# Fitting a nanobody to the helices and tail of PatD

The surface covered by this nanobody combined two helical stretches of PatD, a heterocyst frequency control protein from Oscillatoriales, with the acidic tail at the end of its sequence. All structures and binding outcomes here were estimated computationally, and none was measured.

Target sequence: MLPEIHRQHYQRLYELLERLRQIALPETIPDRATLSKALPEVWQFFQEKILSLPADELDRQTASRVQSYQIEMHKQLKLLDTDVMFLQASRQPATIQQRQAQLGDRIKTLMGYCEAVLGSEE

Starting nanobody: EVQLVESGGGLVEAGGSLRLSCVASGLTFEDYAMAWFRQVPGQEREFVSHISAYSGRTYYADSVKGRFTISRDNAKNAMYLQMNELKPDDTAVYYCAAAKGYVRGPSDPEKYTFWGQGTQVTVSS

Structure prediction before any mutation:
Amino acid sequence: MLPEIHRQHYQRLYELLERLRQIALPETIPDRATLSKALPEVWQFFQEKILSLPADELDRQTASRVQSYQIEMHKQLKLLDTDVMFLQASRQPATIQQRQAQLGDRIKTLMGYCEAVLGSEE
Amino acid sequence: EVQLVESGGGLVEAGGSLRLSCVASGLTFEDYAMAWFRQVPGQEREFVSHISAYSGRTYYADSVKGRFTISRDNAKNAMYLQMNELKPDDTAVYYCAAAKGYVRGPSDPEKYTFWGQGTQVTVSS
């Protein structure tokens, strides 16, 4: 069972990732200034509210599973930094579309990790 | 317009198998959690199974766990229910349901925004 404070923070991370996805994937040229501000906000929340969660409240099986997802989230966030950097440098429409698709797929992967930690408890 | 269309129902003997399909249109399927519910006349809809939008995690009612398998194919905008070892108690109208994003408490039919018309499954003894 995931404690309510853990649940609240993972739900919030999910919402921030959803917002980042919407900012990053317009049908037209991306809003580069808003994207540059939004990615650091996701990082700050992850570091301050996710990685800081006390694991000693979790049973051993849950703590191991959550730690594994946190490690994977951290790896994906580093790769997301790279995806955003490549998108921000892109000028050709086809390249922009390709970079938006890659970035969107990575954000969905991160949202899936949040889903897996949250589960579907009653 | 969003549409969910179930198919694959029918009459089968106890112990047999059926595979239900649900094809979706008018929504971005990959962003939706999907579920199967079933209903016997005069009873409330009963949760059968759920598959999450992004993680692919699956959840089952205890009465079907081990016998039914939910799956999805986002490229085809489709969800499936493989039903094995069917029992007369599985006789019902089976409904496809969809909810956008993360669903907490997938057994609650009020969590789902879109519903199909249903497909009849009848299991004879």

Residues are numbered sequentially along each chain, without an antibody numbering scheme. Each mutant was built on the current lead, the best design up to that point.

## Across the three binding loops

The first mutant had aspartate in place of Glu30, isoleucine in place of Tyr102 and valine in place of Pro106. In CDR1, Glu30 had formed a salt bridge with the target's Lys108. In CDR3, Pro106 had rested on the target's Ser120, while Tyr102 had lain against Gln11, Tyr14, Glu115 and Leu118 and hydrogen-bonded to Arg7, Tyr14 and Gly119.

Predicted binding was worse than that of the starting design. Asp30 kept the salt bridge and Val106 added a backbone bond to the target's Glu121, but Ile102 made none of tyrosine's hydrogen bonds. That loss was a plausible cause, though the substitutions were not tested separately.

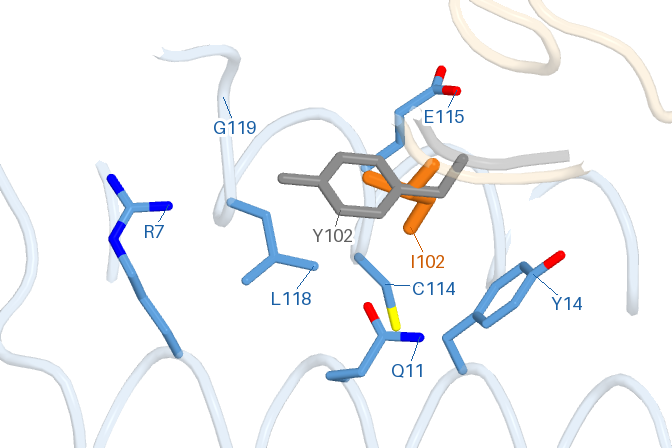
Isoleucine (new side chain, orange) in place of Tyr102 (old, gray), near the target's Arg7, Tyr14 and Leu118 (blue). Only one of the repeated predictions is pictured each time, with dashes for its possible hydrogen bonds; some don't hold up in repeat predictions, and the text doesn't count them.

## The Glu115 helix and the tail beyond it

Asparagine was put in place of Ser55, a CDR2 residue that had sat against the target's Gly112 and bonded to Glu115 through both backbone and side chain. The resulting nanobody was predicted to bind far more loosely. Asn55 traded the side-chain bond for one to the backbone of Gly112, a small change that did not explain so large a drop.

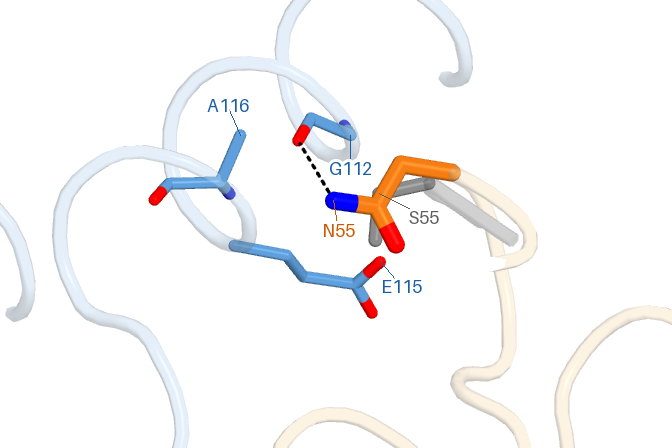
Asparagine in place of Ser55, beside the target's Gly112 and Glu115.

Lysine went in place of Gly105 in CDR3, whose backbone had paired with that of the target's Glu121. This improved predicted binding, and the mutant became the current lead. Lys105 lay against the target's Glu122, and the pairing with Glu121 passed to the nanobody's Arg104. A positive side chain probably suited the acidic tail, although no salt bridge from the lysine appeared.

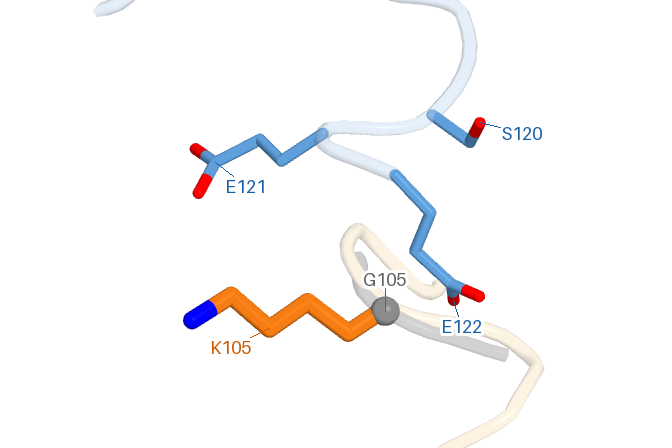
Lysine in place of Gly105, along the target's Ser120, Glu121 and Glu122.

Tyrosine in place of Ser55, the serine bonded to the target's Glu115, was expected to weaken the complex. The ring reached the target's Tyr69 and Ala116, but the side-chain bond to Glu115 disappeared and the nanobody's Arg57 lost contact with Ala116. The rigid ring may have crowded out its neighbor.

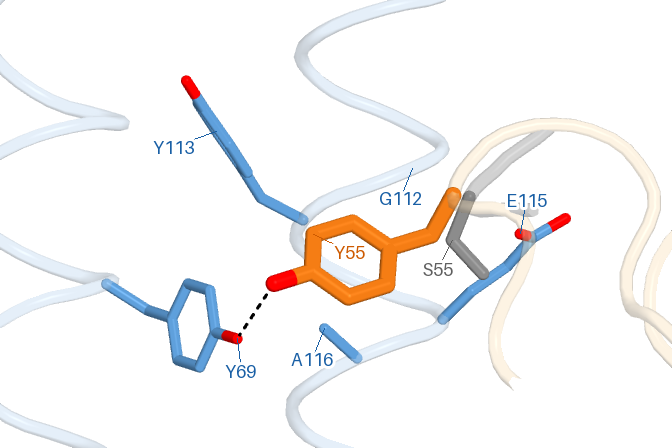
Tyrosine in place of Ser55, near the target's Tyr69, Gly112 and Ala116.

Leucine was tried in place of Tyr59, which had leaned on the target's Ser120 from CDR2. Predicted binding was judged about equivalent, and the lead kept its tyrosine. Leu59 only grazed the tail, suggesting that the ring contributed little.

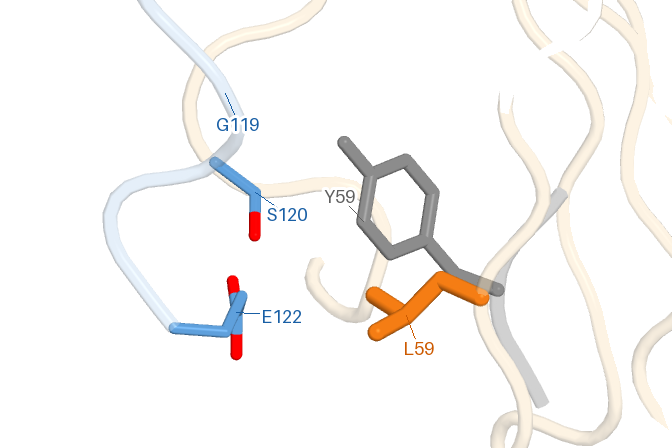
Leucine in place of Tyr59, near the target's Ser120 and Glu122.

## CDR2 and its neighboring loops

One mutant combined aspartate in place of Ala53, glutamate in place of Arg57 and glutamate in place of Asp108. Arg57 had rested on the target's Ala116, while Ala53 and Asp108 had only brushed Glu115 and Glu122, respectively. The mutant was predicted to be a far looser binder and could not be placed reliably on the target. Added negative charge near the target's Glu115 may have been repelled.

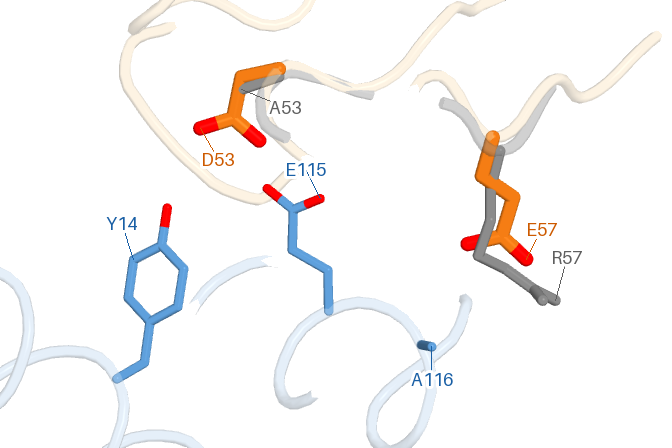
Glutamate in place of Arg57 and aspartate in place of Ala53, overlaid on the earlier design's pose near the target's Glu115 and Ala116.

Next came asparagine in place of Asp31, serine in place of Tyr54 and isoleucine in place of Arg104. Asp31 and Arg104 had formed salt bridges with the target's Arg21 and Glu121, respectively. Tyr54 had nestled among Tyr14, Lys108, Met111 and Glu115, with a hydrogen bond to Arg21. Together the changes greatly diminished predicted binding and left the pose uncertain. Losing the ring and both partners of Arg21 could have been responsible.

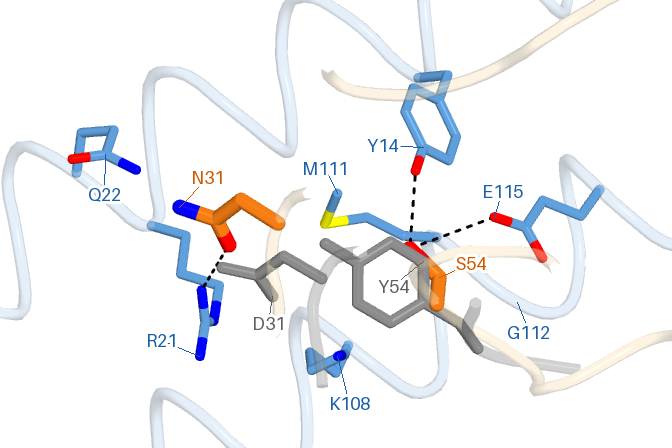
Serine in place of Tyr54 and asparagine in place of Asp31, near the target's Tyr14, Arg21 and Met111.

Lysine in place of the same closely packed Tyr54 was joined by glycine in place of Ser52 and aspartate in place of Gly101, two residues that had just skimmed the target near Glu115. This set was expected to weaken the complex severely, and no dependable pose emerged. Lysine seemed a poor match for a site bordered by the target's Arg21 and Lys108, but its share of the effect was unknown.

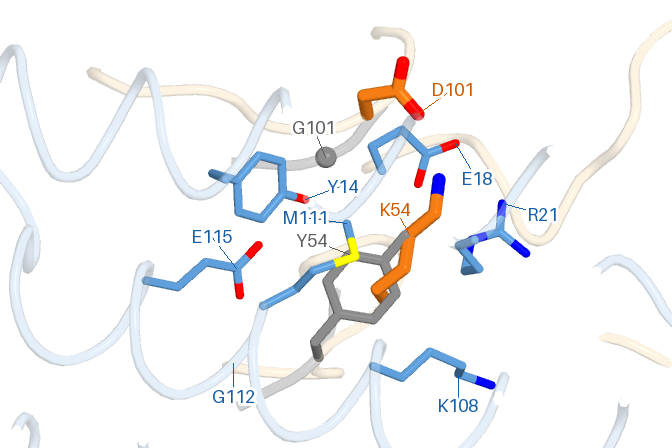
Lysine in place of Tyr54 and aspartate in place of Gly101, near the target's Tyr14, Glu18, Arg21 and Lys108.

Another mutant carried alanine in place of Ser52, arginine in place of Lys100 and aspartate in place of Lys105. Ser52 had brushed the target's Glu115, Lys100 had lacked a steady partner, and Lys105 had lain on Glu122. Its predicted binding was far worse. Arg100 gained a salt bridge with the target's Glu18, but Asp105 and the nanobody's Ser107 both lost hold of Glu122. Repulsion between aspartate and the acidic tail was a likely contributor.

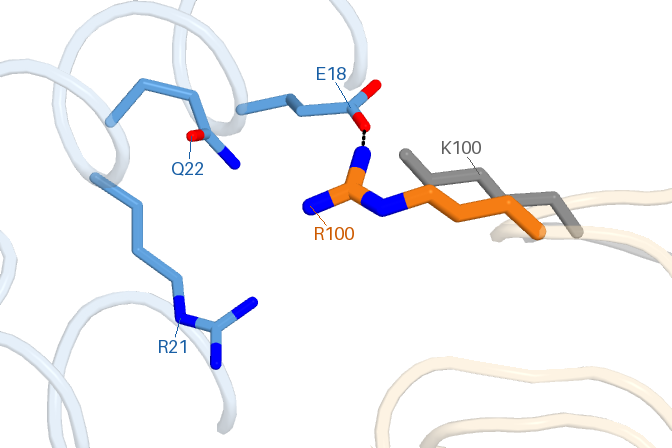
Arginine in place of Lys100, facing the target's Glu18 and Arg21.

Asparagine in place of Asp31 returned, now with tryptophan in place of Tyr54 and alanine in place of Ser107. The first two originals had held the target's Arg21, and Ser107 had hydrogen-bonded to Glu122. The model predicted a much looser binder, with no trustworthy pose. Tryptophan preserved an aromatic ring, but all three changes removed polar groups or charge that had engaged the target, so none could be singled out.

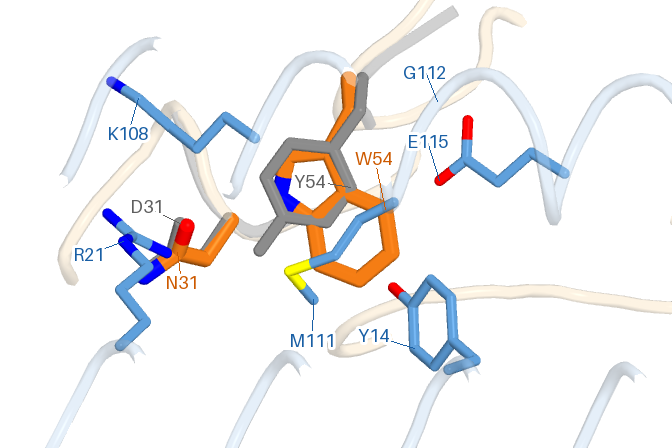
Tryptophan in place of Tyr54 and asparagine in place of Asp31, overlaid on the earlier design's pose near the target's Arg21, Lys108 and Met111.

## Beside Glu18 and Glu115

On its own, arginine in place of the unpartnered Lys100 brought no real change in predicted binding, and the lead stayed as it was. Arg100 again bridged to the target's Glu18 but also approached the positive Arg21, so attraction and repulsion may have canceled.

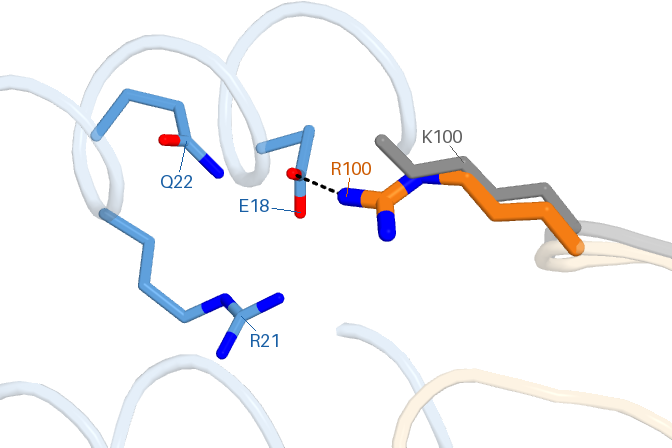
Arginine in place of Lys100, near the target's Glu18, Arg21 and Gln22.

Valine in place of Ser52, at the fringe of the target's Glu115, was expected to weaken the complex. Val52 pressed against that glutamate, and the nanobody's Tyr102 lost its backbone bond to the target's Tyr14. A branched, nonpolar group probably fit poorly beside the carboxylate.

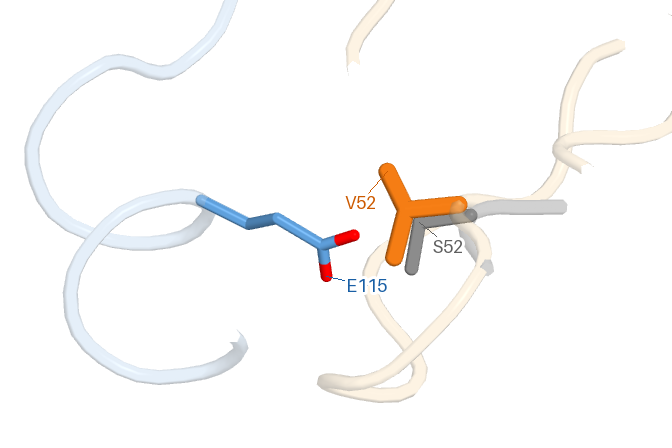
Valine in place of Ser52, next to the target's Glu115.

## CDR3 along the acidic tail

Serine was put in place of Arg104, which had met the target's Glu121 through packing, a backbone hydrogen bond and a salt bridge. Predicted binding was judged better, making this the current lead. Ser104 kept the backbone bond and the packing, so the salt bridge appeared dispensable. The contacts did not account for the gain, though a short side chain has less freedom to lose on binding.

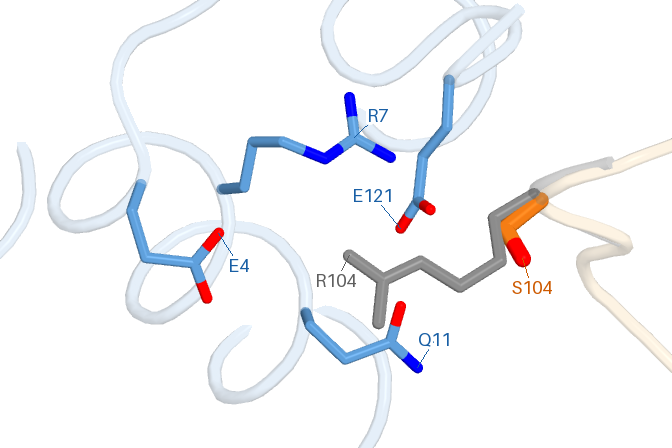
Serine in place of Arg104, near the target's Glu4, Arg7 and Glu121.

With aspartate in place of Ser107, which had hydrogen-bonded to the target's Glu122, the nanobody was predicted to bind far more loosely. Asp107 found no steady partner, and the nanobody's Lys105 also parted from Glu122. The two carboxylates probably repelled each other.

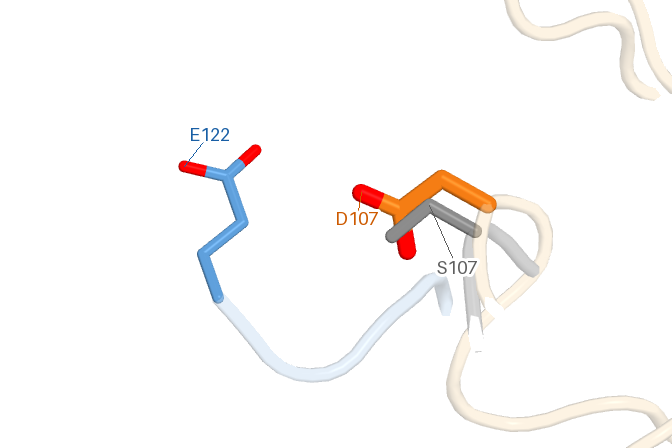
Aspartate in place of Ser107, near the target's Glu122.

Tyrosine in place of Ser107 moved the hydroxyl that had engaged the target's Glu122 onto a larger side chain. This diminished predicted binding, though less severely. Tyr107 bonded to the backbone of the target's Glu121 instead, and Lys105 again lost its contact. Serine's short reach seemed better suited to holding the end of the tail.

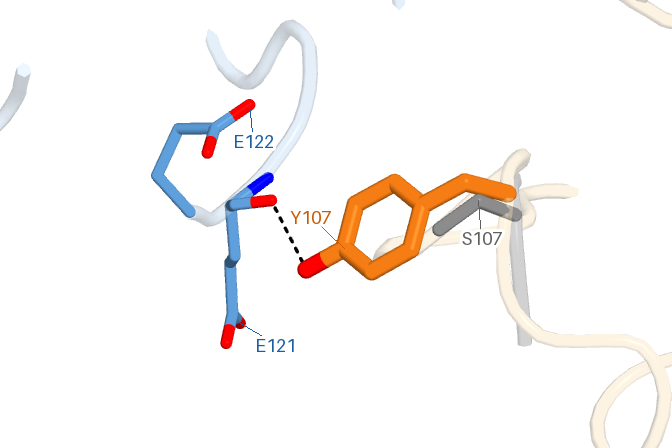
Tyrosine in place of Ser107, beside the target's Glu121 and Glu122.

## The basic patch and the helical face

Tryptophan in place of Glu30, which in the current lead bridged to the target's Arg21 and Lys108, was expected to weaken the complex. Trp30 still lay against Lys108, but both salt bridges vanished, along with the bond from the nanobody's Tyr54 to Arg21. This patch apparently preferred charge to bulk.

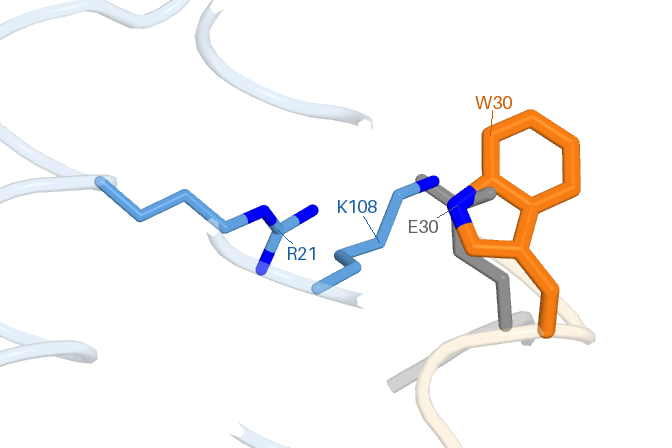
Tryptophan in place of Glu30, near the target's Arg21 and Lys108.

Arginine in place of Ser55 was combined with methionine in place of Arg57 and arginine in place of Lys100. Ser55 had engaged the target's Gly112 and Glu115, Arg57 had rested on Ala116, and Lys100 had just reached Glu18. Predicted binding was judged better, and all three were carried forward.

Arg55 stretched over the target's Gly112 and Tyr113 and kept the backbone bond to Glu115, Met57 covered Ala116, and Arg100 bridged to Glu18. The nanobody's Ser52 also gained a hydrogen bond to Glu115, perhaps replacing the one lost with Ser55's side chain. Arg100 alone had been neutral in an earlier lead, hinting that the CDR2 pair mattered more, but neither was tested singly.

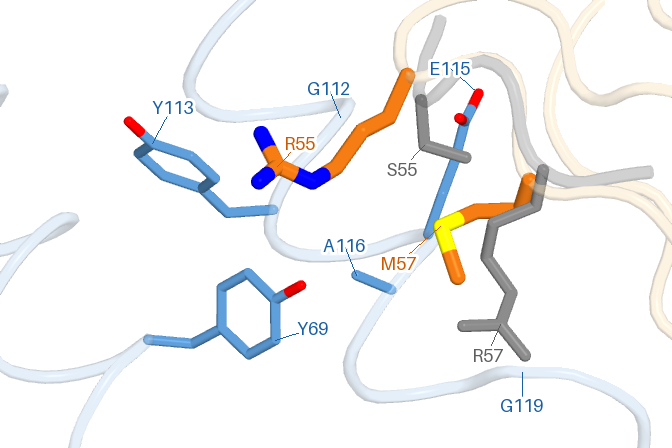
Arginine in place of Ser55 and methionine in place of Arg57, along the target's Gly112, Tyr113, Glu115 and Ala116.

## The whole interface

That mutant was the best design overall, with a confidently modelled interface and far better predicted binding than the start. It carried five substitutions: Arg55, Met57, Arg100, Ser104 and Lys105.

Final nanobody: EVQLVESGGGLVEAGGSLRLSCVASGLTFEDYAMAWFRQVPGQEREFVSHISAYRGMTYYADSVKGRFTISRDNAKNAMYLQMNELKPDDTAVYYCAAARGYVSKPSDPEKYTFWGQGTQVTVSS

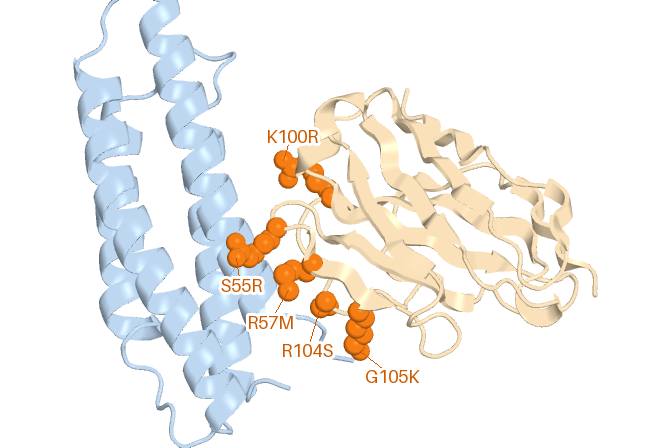
The final complex, with the target in pale blue, the nanobody in pale orange and side chains that differ from the start as orange spheres.

The predictions favored a binder with acidic residues at 30 and 31, facing the target's Lys108 and Arg21, and tyrosines at 54 and 102 to pack and hydrogen-bond against its helices. The evidence for Asp31 and those tyrosines came only from combined substitutions. Around the target's Glu115 and Ala116, they favored a small, polar serine at 52 and the pairing of Arg55 with Met57. Along the tail, they favored serine at 104, lysine at 105 and serine at 107. Positions 59 and 100 tolerated the alternatives tried.

The changes to avoid, by the same predictions, were added negative charge near the tail or Glu115, bulky rings at 30 or 107, valine at 52, and asparagine or tyrosine at 55.